# Fitting a nanobody to a bacterial monooxygenase

An arginine projects from a helix of the target, an antibiotic biosynthesis monooxygenase from Gammaproteobacteria. It offers a binder both a charged tip for pairing and a long stem for packing, and beside it lie strands bearing hydrophobic side chains.

Target sequence: MLGIVAVLQAQAGKGDALAAEMNKIAAEVRKEEGNHAYNVHQSLDDKDVVMIYEQYTDQAALEAHRENMKGLGGGLKDLLAGRPDVKLFQLAQ

Starting nanobody (VHH): QVQLQESGGGLVQAGGSLRLSCAASGTIDRKNIMGWYRQAPGKEREFVATIFGSGFTNYADSVKGRFTISRDNAKNTVYLQMNSLKPEDTAVYYCAVIHYATILLGGDDDYWGQGTQVTVSS

Folding the sequences together gives this model.
Amino acid sequence: MLGIVAVLQAQAGKGDALAAEMNKIAAEVRKEEGNHAYNVHQSLDDKDVVMIYEQYTDQAALEAHRENMKGLGGGLKDLLAGRPDVKLFQLAQ
Amino acid sequence: QVQLQESGGGLVQAGGSLRLSCAASGTIDRKNIMGWYRQAPGKEREFVATIFGSGFTNYADSVKGRFTISRDNAKNTVYLQMNSLKPEDTAVYYCAVIHYATILLGGDDDYWGQGTQVTVSS
């Protein structure tokens, strides 16, 4: 089980729009057979900071997700202030 | 910008072994998936083995127990030891460096080698 934490910085004042766009993406990602979580969070300290928690069965599921994102992720660059900080984790059991 | 060069492919009899190498030039962020992928004629490219900066590895079920991925961070080189080769392993093998951000953005921030042919005869 692969876990993912992604932290996204929105352009100033665009945090609500970013969270809304990420929730639209989440609905599509949850249709993936290998996706077990895609949860969108806004920072309680700064609405322009968004965090996504994701879970995938294995590396093959992650590859399928990356292919699906080619059709979904195109609108994010106009909302983001920089490259997302993405960290990958292996379930520790 | 990263450039990748595979080596070590060739023709081998079933049951034999090969060791693939992939040398990377340029600067590689530690937030990358490094790995081997393969494409047989008329098939889509499939993941074979991946290795993370921590040393964690993942393998496709079809190669588990026969293939071993490793890396030498000082040389920016990743290896694939392929044992007990089968005709089904015949493919072009590609080295890849995949930035973590592509998981979220879906962009083409991946770096791929030109591939090395592995042919396993029965």

All structures and binding effects here are computed, so they are plausible estimates and not measurements. Numbering runs sequentially along each chain, without an antibody scheme.

The arginine is target R66. In the starting model, the binder's CDR3 loop meets it with I98, T102, I103 and D110, while CDR2 lies against target Q59, L88 and Q90. Each step changes the working design, meaning the best so far, and only improvements carry forward.

## CDR3 and CDR2 around target R66, L88 and Q59

Step 1. Binding after I98Q, Y100D and A101M is predicted to be far weaker. The original residues rest on target R66, on V86 and L88, and on R83, respectively. The variant has no reliable pose to inspect. Placing aspartate against hydrophobic strand residues could be costly, but the changes cannot be judged separately.

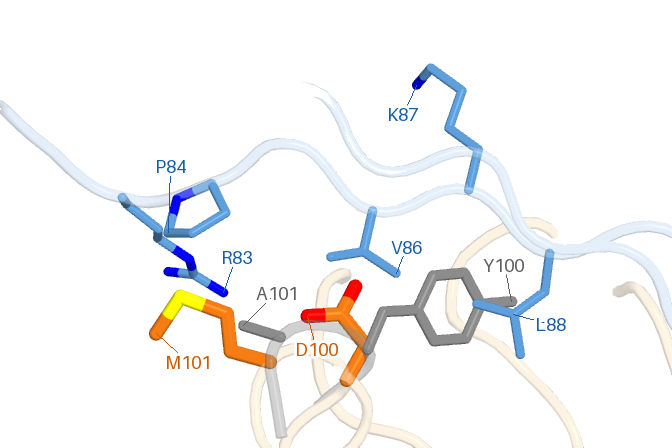
A101M and Y100D near target R83, V86 and L88, with old side chains gray, new ones orange and target residues blue. These views use one predicted model apiece and draw its polar contacts as dashes; only those that persist from model to model count as bonds in the text.

Step 2. For T50Q, the computed call is worse. Binder T50 lies against target Q59 and hydrogen bonds to it. Glutamine is also polar, but its extra length may fit poorly; the variant's placement is too uncertain to confirm this.

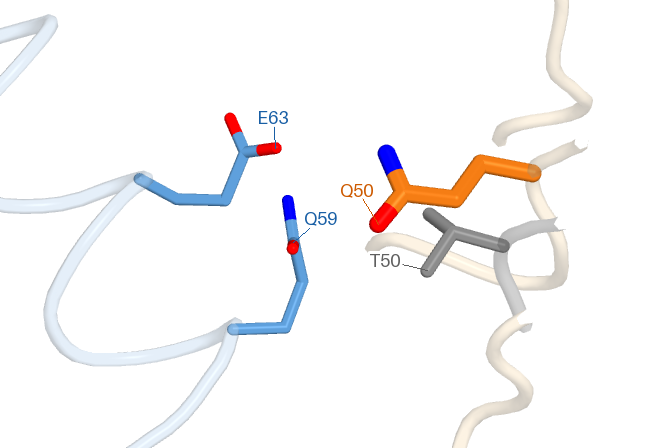
T50Q beside target Q59 and E63.

Step 3. If T50L with I103T is tested, it should come out about level with the working design. L50 touches target Q59 without the hydrogen bond. Position 103 gives up target I4, L62, L88 and a backbone bond to H65, instead bonding to R66 and touching M69. Binder K31, I33 and I98 lose contacts, but binder Y100 gains target Q59, L62 and E63, which may compensate.

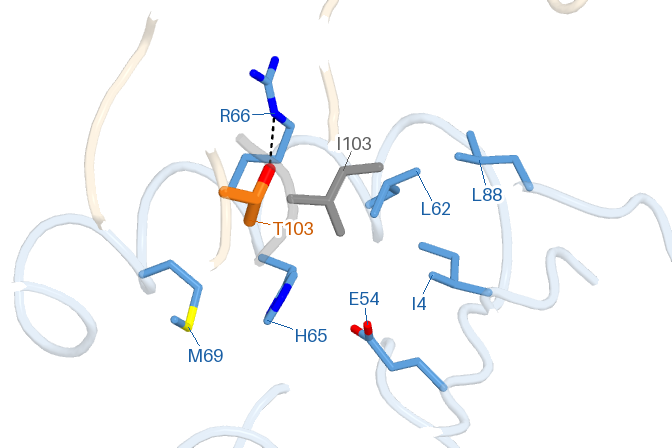
I103T among target I4, L62, R66 and M69.

Step 4. Predicted binding after I98L is tentatively reduced. Binder I98 leans on target R66, whereas the leucine variant cannot be placed with confidence. The two side chains are the same size, so shape probably matters: isoleucine branches closer to the backbone.

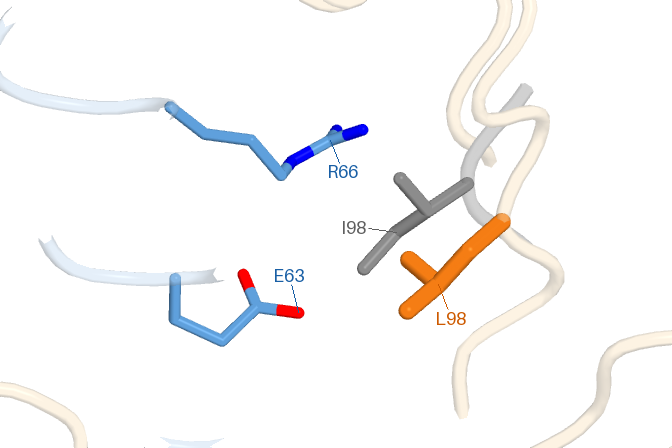
I98L near target E63 and R66.

Step 5. For binding, F52Y with Y100K is predicted to be beneficial, and both are kept. Y52 retains target L88 and adds a hydrogen bond to Q59, as binder T50 loses its own. K100 still covers target V86 and L88, presumably with its hydrocarbon stem. The pair improves the design even though binder K31 loses its salt bridge to target D85 and binder I33 leaves target L88.

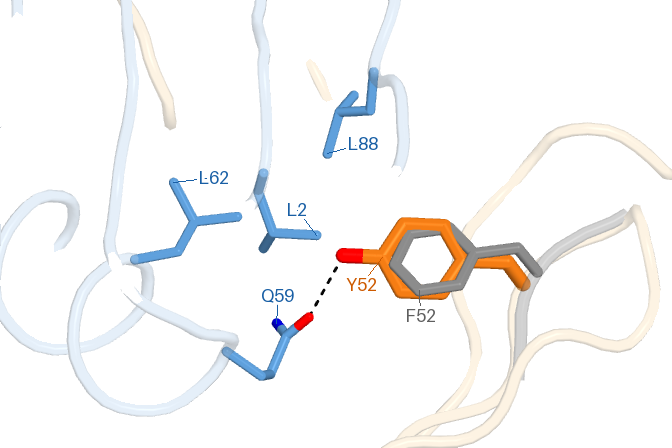
F52Y beside target Q59 and L88.

Step 6. Binding after H99N and G106Q is expected to be weaker. N99 loses the histidine's packing against target R83. Q106 reaches target K70 and G74 and bonds to the K70 backbone, where glycine only grazed the helix. The added contacts may not repay the loss at R83, or the loop may need glycine's flexibility.

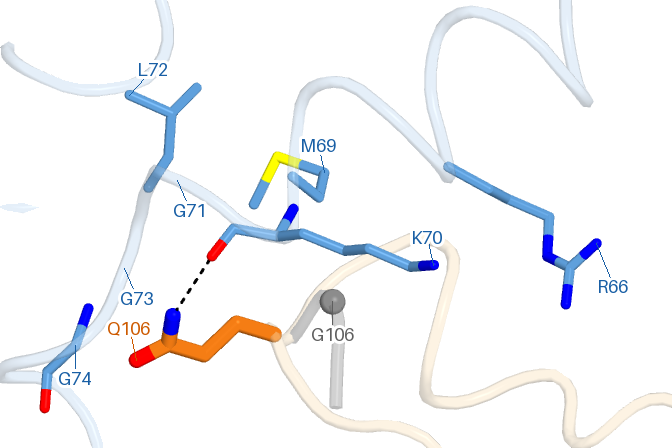
G106Q near target K70 and G74.

Step 7. For Y52M with K100M, the computed call is far worse. M52 keeps target L88 but loses Q59, and M100 keeps only V86. Binder T50 also leaves target Q59, while binder I103 shifts from target L88 to V86. Methionine cannot replace tyrosine's hydroxyl, one possible part of the loss.

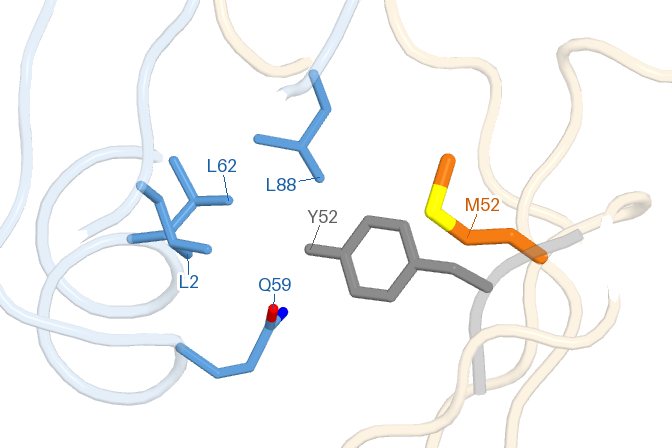
Y52M beside target Q59 and L88.

## The target's strands, from A6 to Q90

Step 8. If L104I is tested, it should come out ahead of the working design, so it is adopted. Both side chains sit against target A6, L8 and P84, and the contacts therefore do not explain the gain. Isoleucine may fit this hydrophobic pocket more closely or steady the loop.

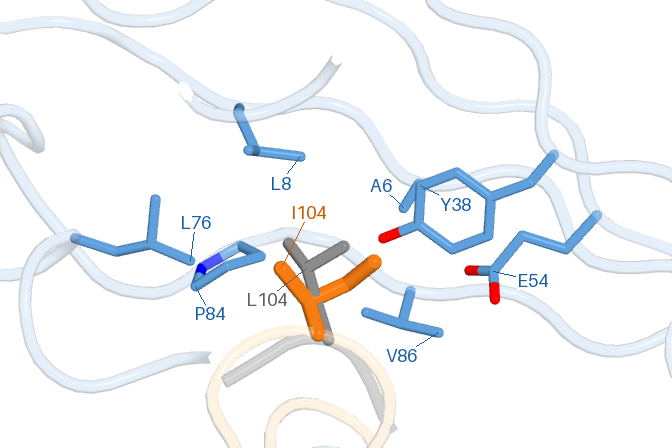
L104I among target A6, L8 and P84.

Step 9. Modelled binding after Y52L, F56Y and I103L is tentatively reduced. Y56 adds a hydrogen bond to target Q90, but L52 lets go of target Q59 and L88. L103 holds the target helix while losing strand residues I4 and L88. These losses plausibly outweigh the new bond.

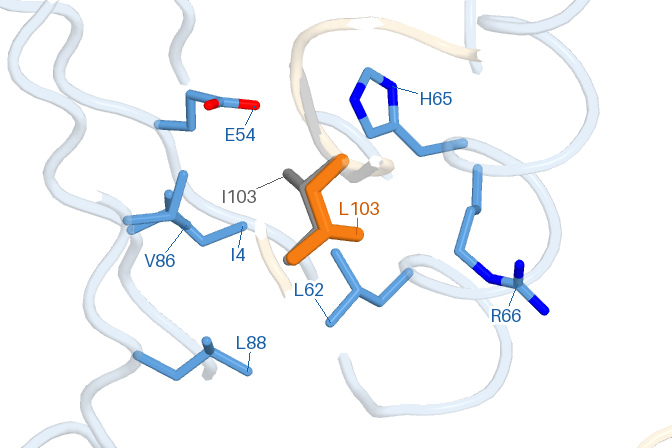
I103L among target I4, L62, R66 and L88.

Step 10. For binding, R30N, N58H and T102S together are predicted to be beneficial, and all carry forward. H58 keeps target Q59, touches L2 and hydrogen bonds to Q90. S102 preserves the bond to target R66, and position 30 makes no lasting contact either way. Binder A101 gains target R83 and binder I103 gains V86, while I104 loses target L8. Histidine's reach is an attractive explanation, though it is not isolated.

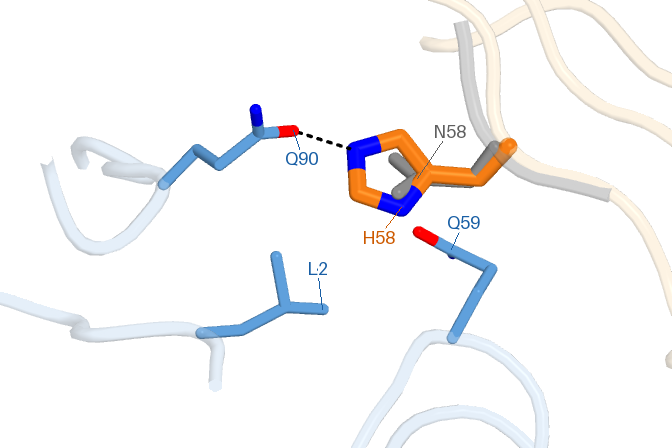
N58H near target L2, Q59 and Q90.

Step 11. Binding after I98V and I104W is predicted to be far weaker. W104 adds target L8, M22 and L76 to A6 and P84, but the shorter V98 scarcely reaches target R66. Binder A101, S102 and I103 lose contacts with target R83, R66 and I4, respectively. Tryptophan may fill the pocket at the price of displacing its neighbours.

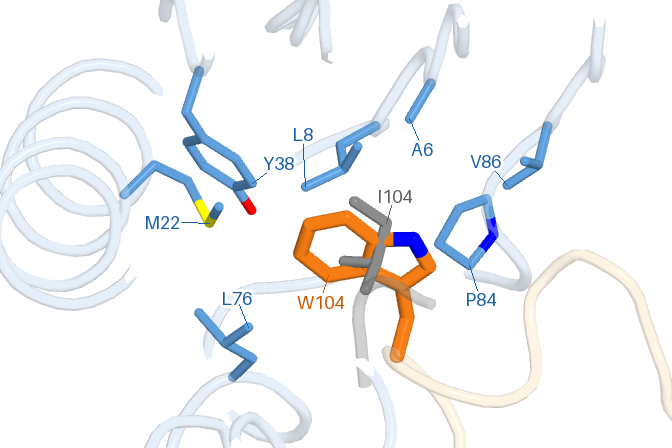
I104W among target A6, L8, M22 and L76.

## CDR3 between target R83 and R66

Step 12. For M34P with A101S, the computed call is better, and both join the working design. Position 34 has no stable target contact before or after, and serine rests on target R83 as alanine did. Binder Y52 regains packing against target Q59. The contacts explain little; proline may help by restricting the backbone.

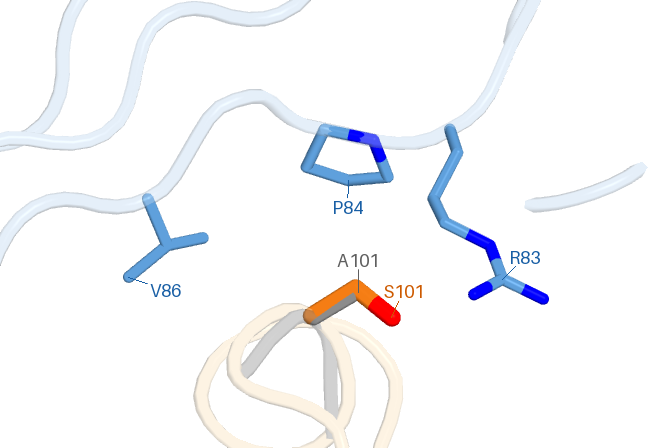
A101S beside target R83, P84 and V86.

Step 13. If I104L with G106R is tested, it should come out behind the working design. L104 trades target A6 for L8 and M22, while R106 merely brushes target K70. Binder S102 and I103 both lose contacts with target R66. This agrees with the earlier preference for isoleucine, although replacing glycine may also contribute.

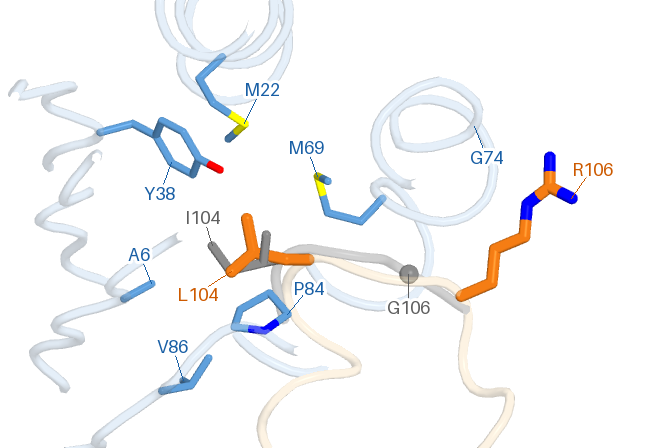
I104L and G106R with target A6, M22, M69 and P84.

Step 14. Predicted binding after S102D is tentatively unchanged, so serine stays. Aspartate might seem a natural partner for target R66, yet it only packs there, forming no salt bridge. The serine's hydrogen bond and binder I103's packing on that arginine both disappear without evident cost.

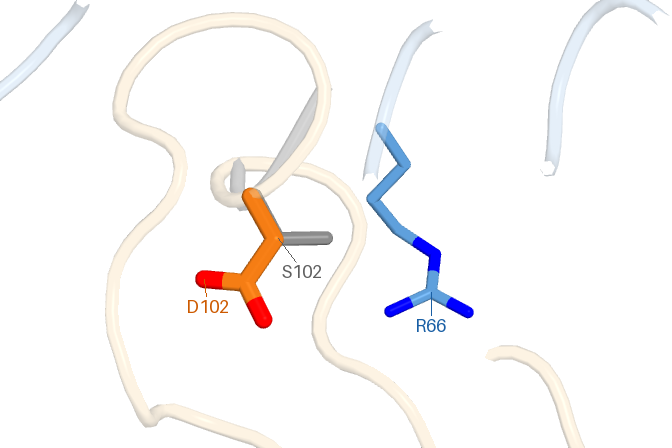
S102D beside target R66.

## Target Q90 and the helix face

Step 15. For binding, F56R is expected to be neutral. Arginine lies against target Q90 as phenylalanine does, although binder H58 loses its hydrogen bond there. An aromatic ring seems unnecessary at position 56.

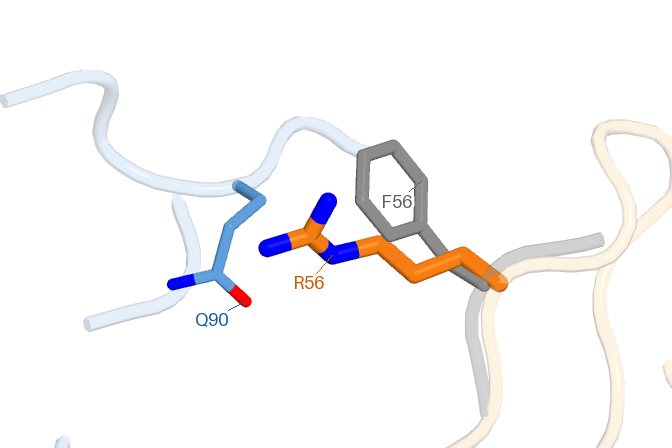
F56R beside target Q90.

Step 16. Binding after H58Q, K100Y and S101D is predicted to be weaker. Q58 keeps the bond to target Q90 and adds one to the Q59 backbone. Y100 covers target V86 and L88 like lysine, and D101 forms a salt bridge with target R83 and touches P84. Binder H99 loses its packing on R83, but otherwise the contacts give little reason for the decline.

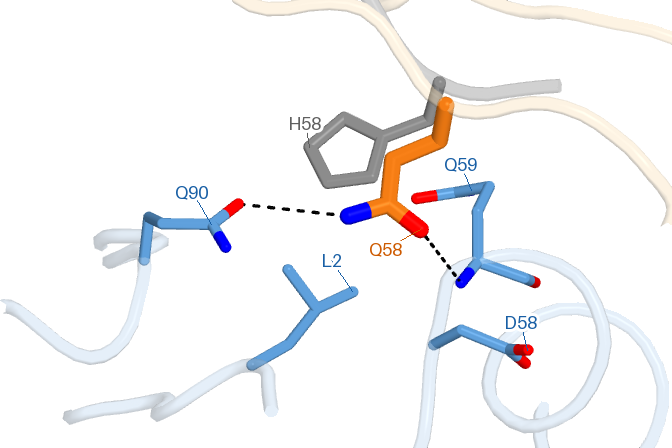
H58Q near target Q59 and Q90.

Step 17. For I103H, I104T and D110R, the computed call is far worse. H103 loses target I4, R66 and L88, and T104 loses target A6. R110 pairs with target E63, but puts a positive charge beside R66, where aspartate made a salt bridge. Binder Y52 and S102 also lose contacts. Reduced hydrophobic packing and charge repulsion are both plausible causes.

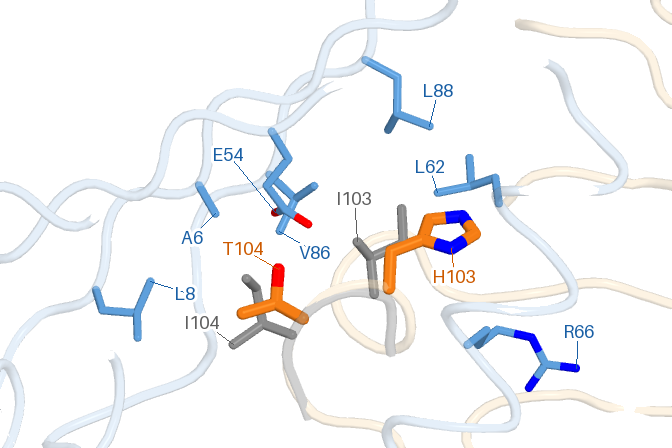
I103H and I104T among target A6, L62, R66 and L88.

Step 18. If T50Y with G106M is tested, it should come out far behind the working design. Y50 keeps target Q59 and bonds to E63, while M106 settles against target K70. However, binder Y37, Y52 and I98 lose packing on target E63, Q59 and R66, respectively. The added bulk may unseat established contacts even as new ones form.

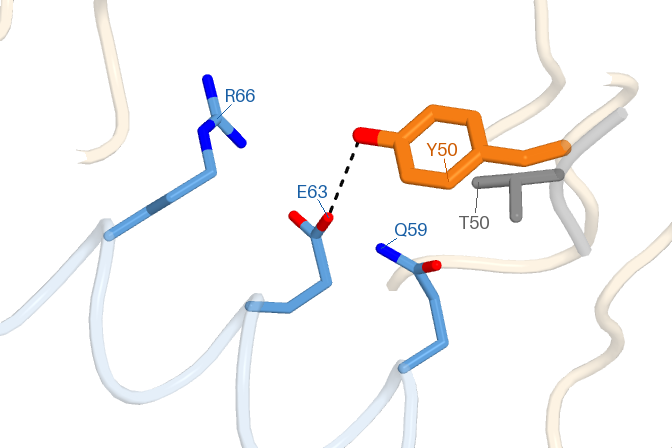
T50Y near target Q59, E63 and R66.

Step 19. Modelled binding after T50L and F56R is tentatively unchanged, and neither is kept. L50 retains target Q59, R56 only skims Q90, and binder H58 loses its bond there. A new hydrogen bond from binder Y37 to target R66 and a salt bridge from binder D108 to target K77 may offset this.

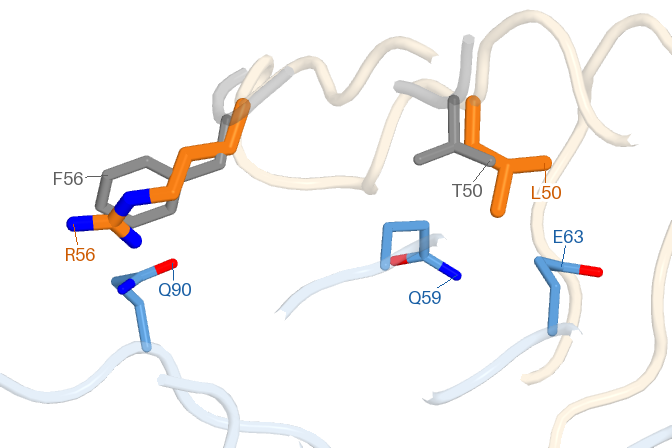
T50L and F56R with target Q59, E63 and Q90.

## The whole interface

The best design overall comes from step 12 and carries R30N, M34P, F52Y, N58H, Y100K, A101S, T102S and L104I. It is predicted to bind far better than the start, with a confidently modelled interface.

Final sequence: QVQLQESGGGLVQAGGSLRLSCAASGTIDNKNIPGWYRQAPGKEREFVATIYGSGFTHYADSVKGRFTISRDNAKNTVYLQMNSLKPEDTAVYYCAVIHKSSIILGGDDDYWGQGTQVTVSS

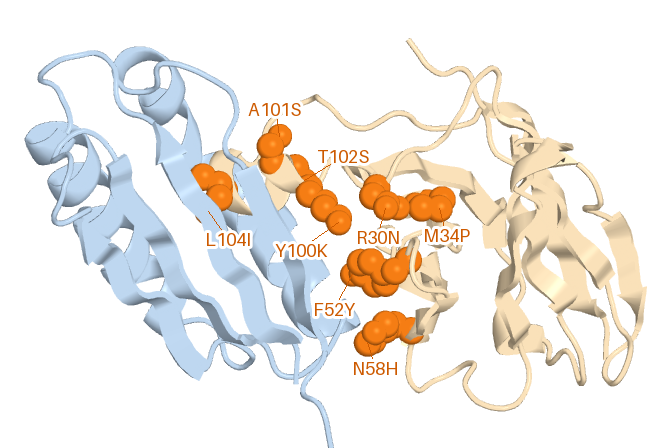
The final complex, with the target pale blue, the binder pale orange and side chains that differ from the start as orange spheres.

The predictions favor a hydrophobic CDR3 tip: I103 spanning the target's helix and strands, I104 against target A6 and P84, and L105 against target L76. Isoleucine outperforms leucine in single changes at both 98 and 104, although threonine at 103 is tolerated in one rearranged interface. Around the tip, binder I98 and D110 hold target R66, binder H99 and D109 hold target R83, and binder K100 covers target V86 and L88.

In CDR2, they favor rings that can also hydrogen bond, with Y52 at target Q59 and H58 at target Q90. Position 50 accepts threonine or leucine, and position 56 phenylalanine or arginine.

They disfavor glutamine at 50 and, on evidence from combined changes only, tyrosine at 50, aliphatic residues at 52, bulky or polar residues at 104, long replacements for G106 and a positive charge at 110. Extra contacts offer little when they come at the expense of those already in place.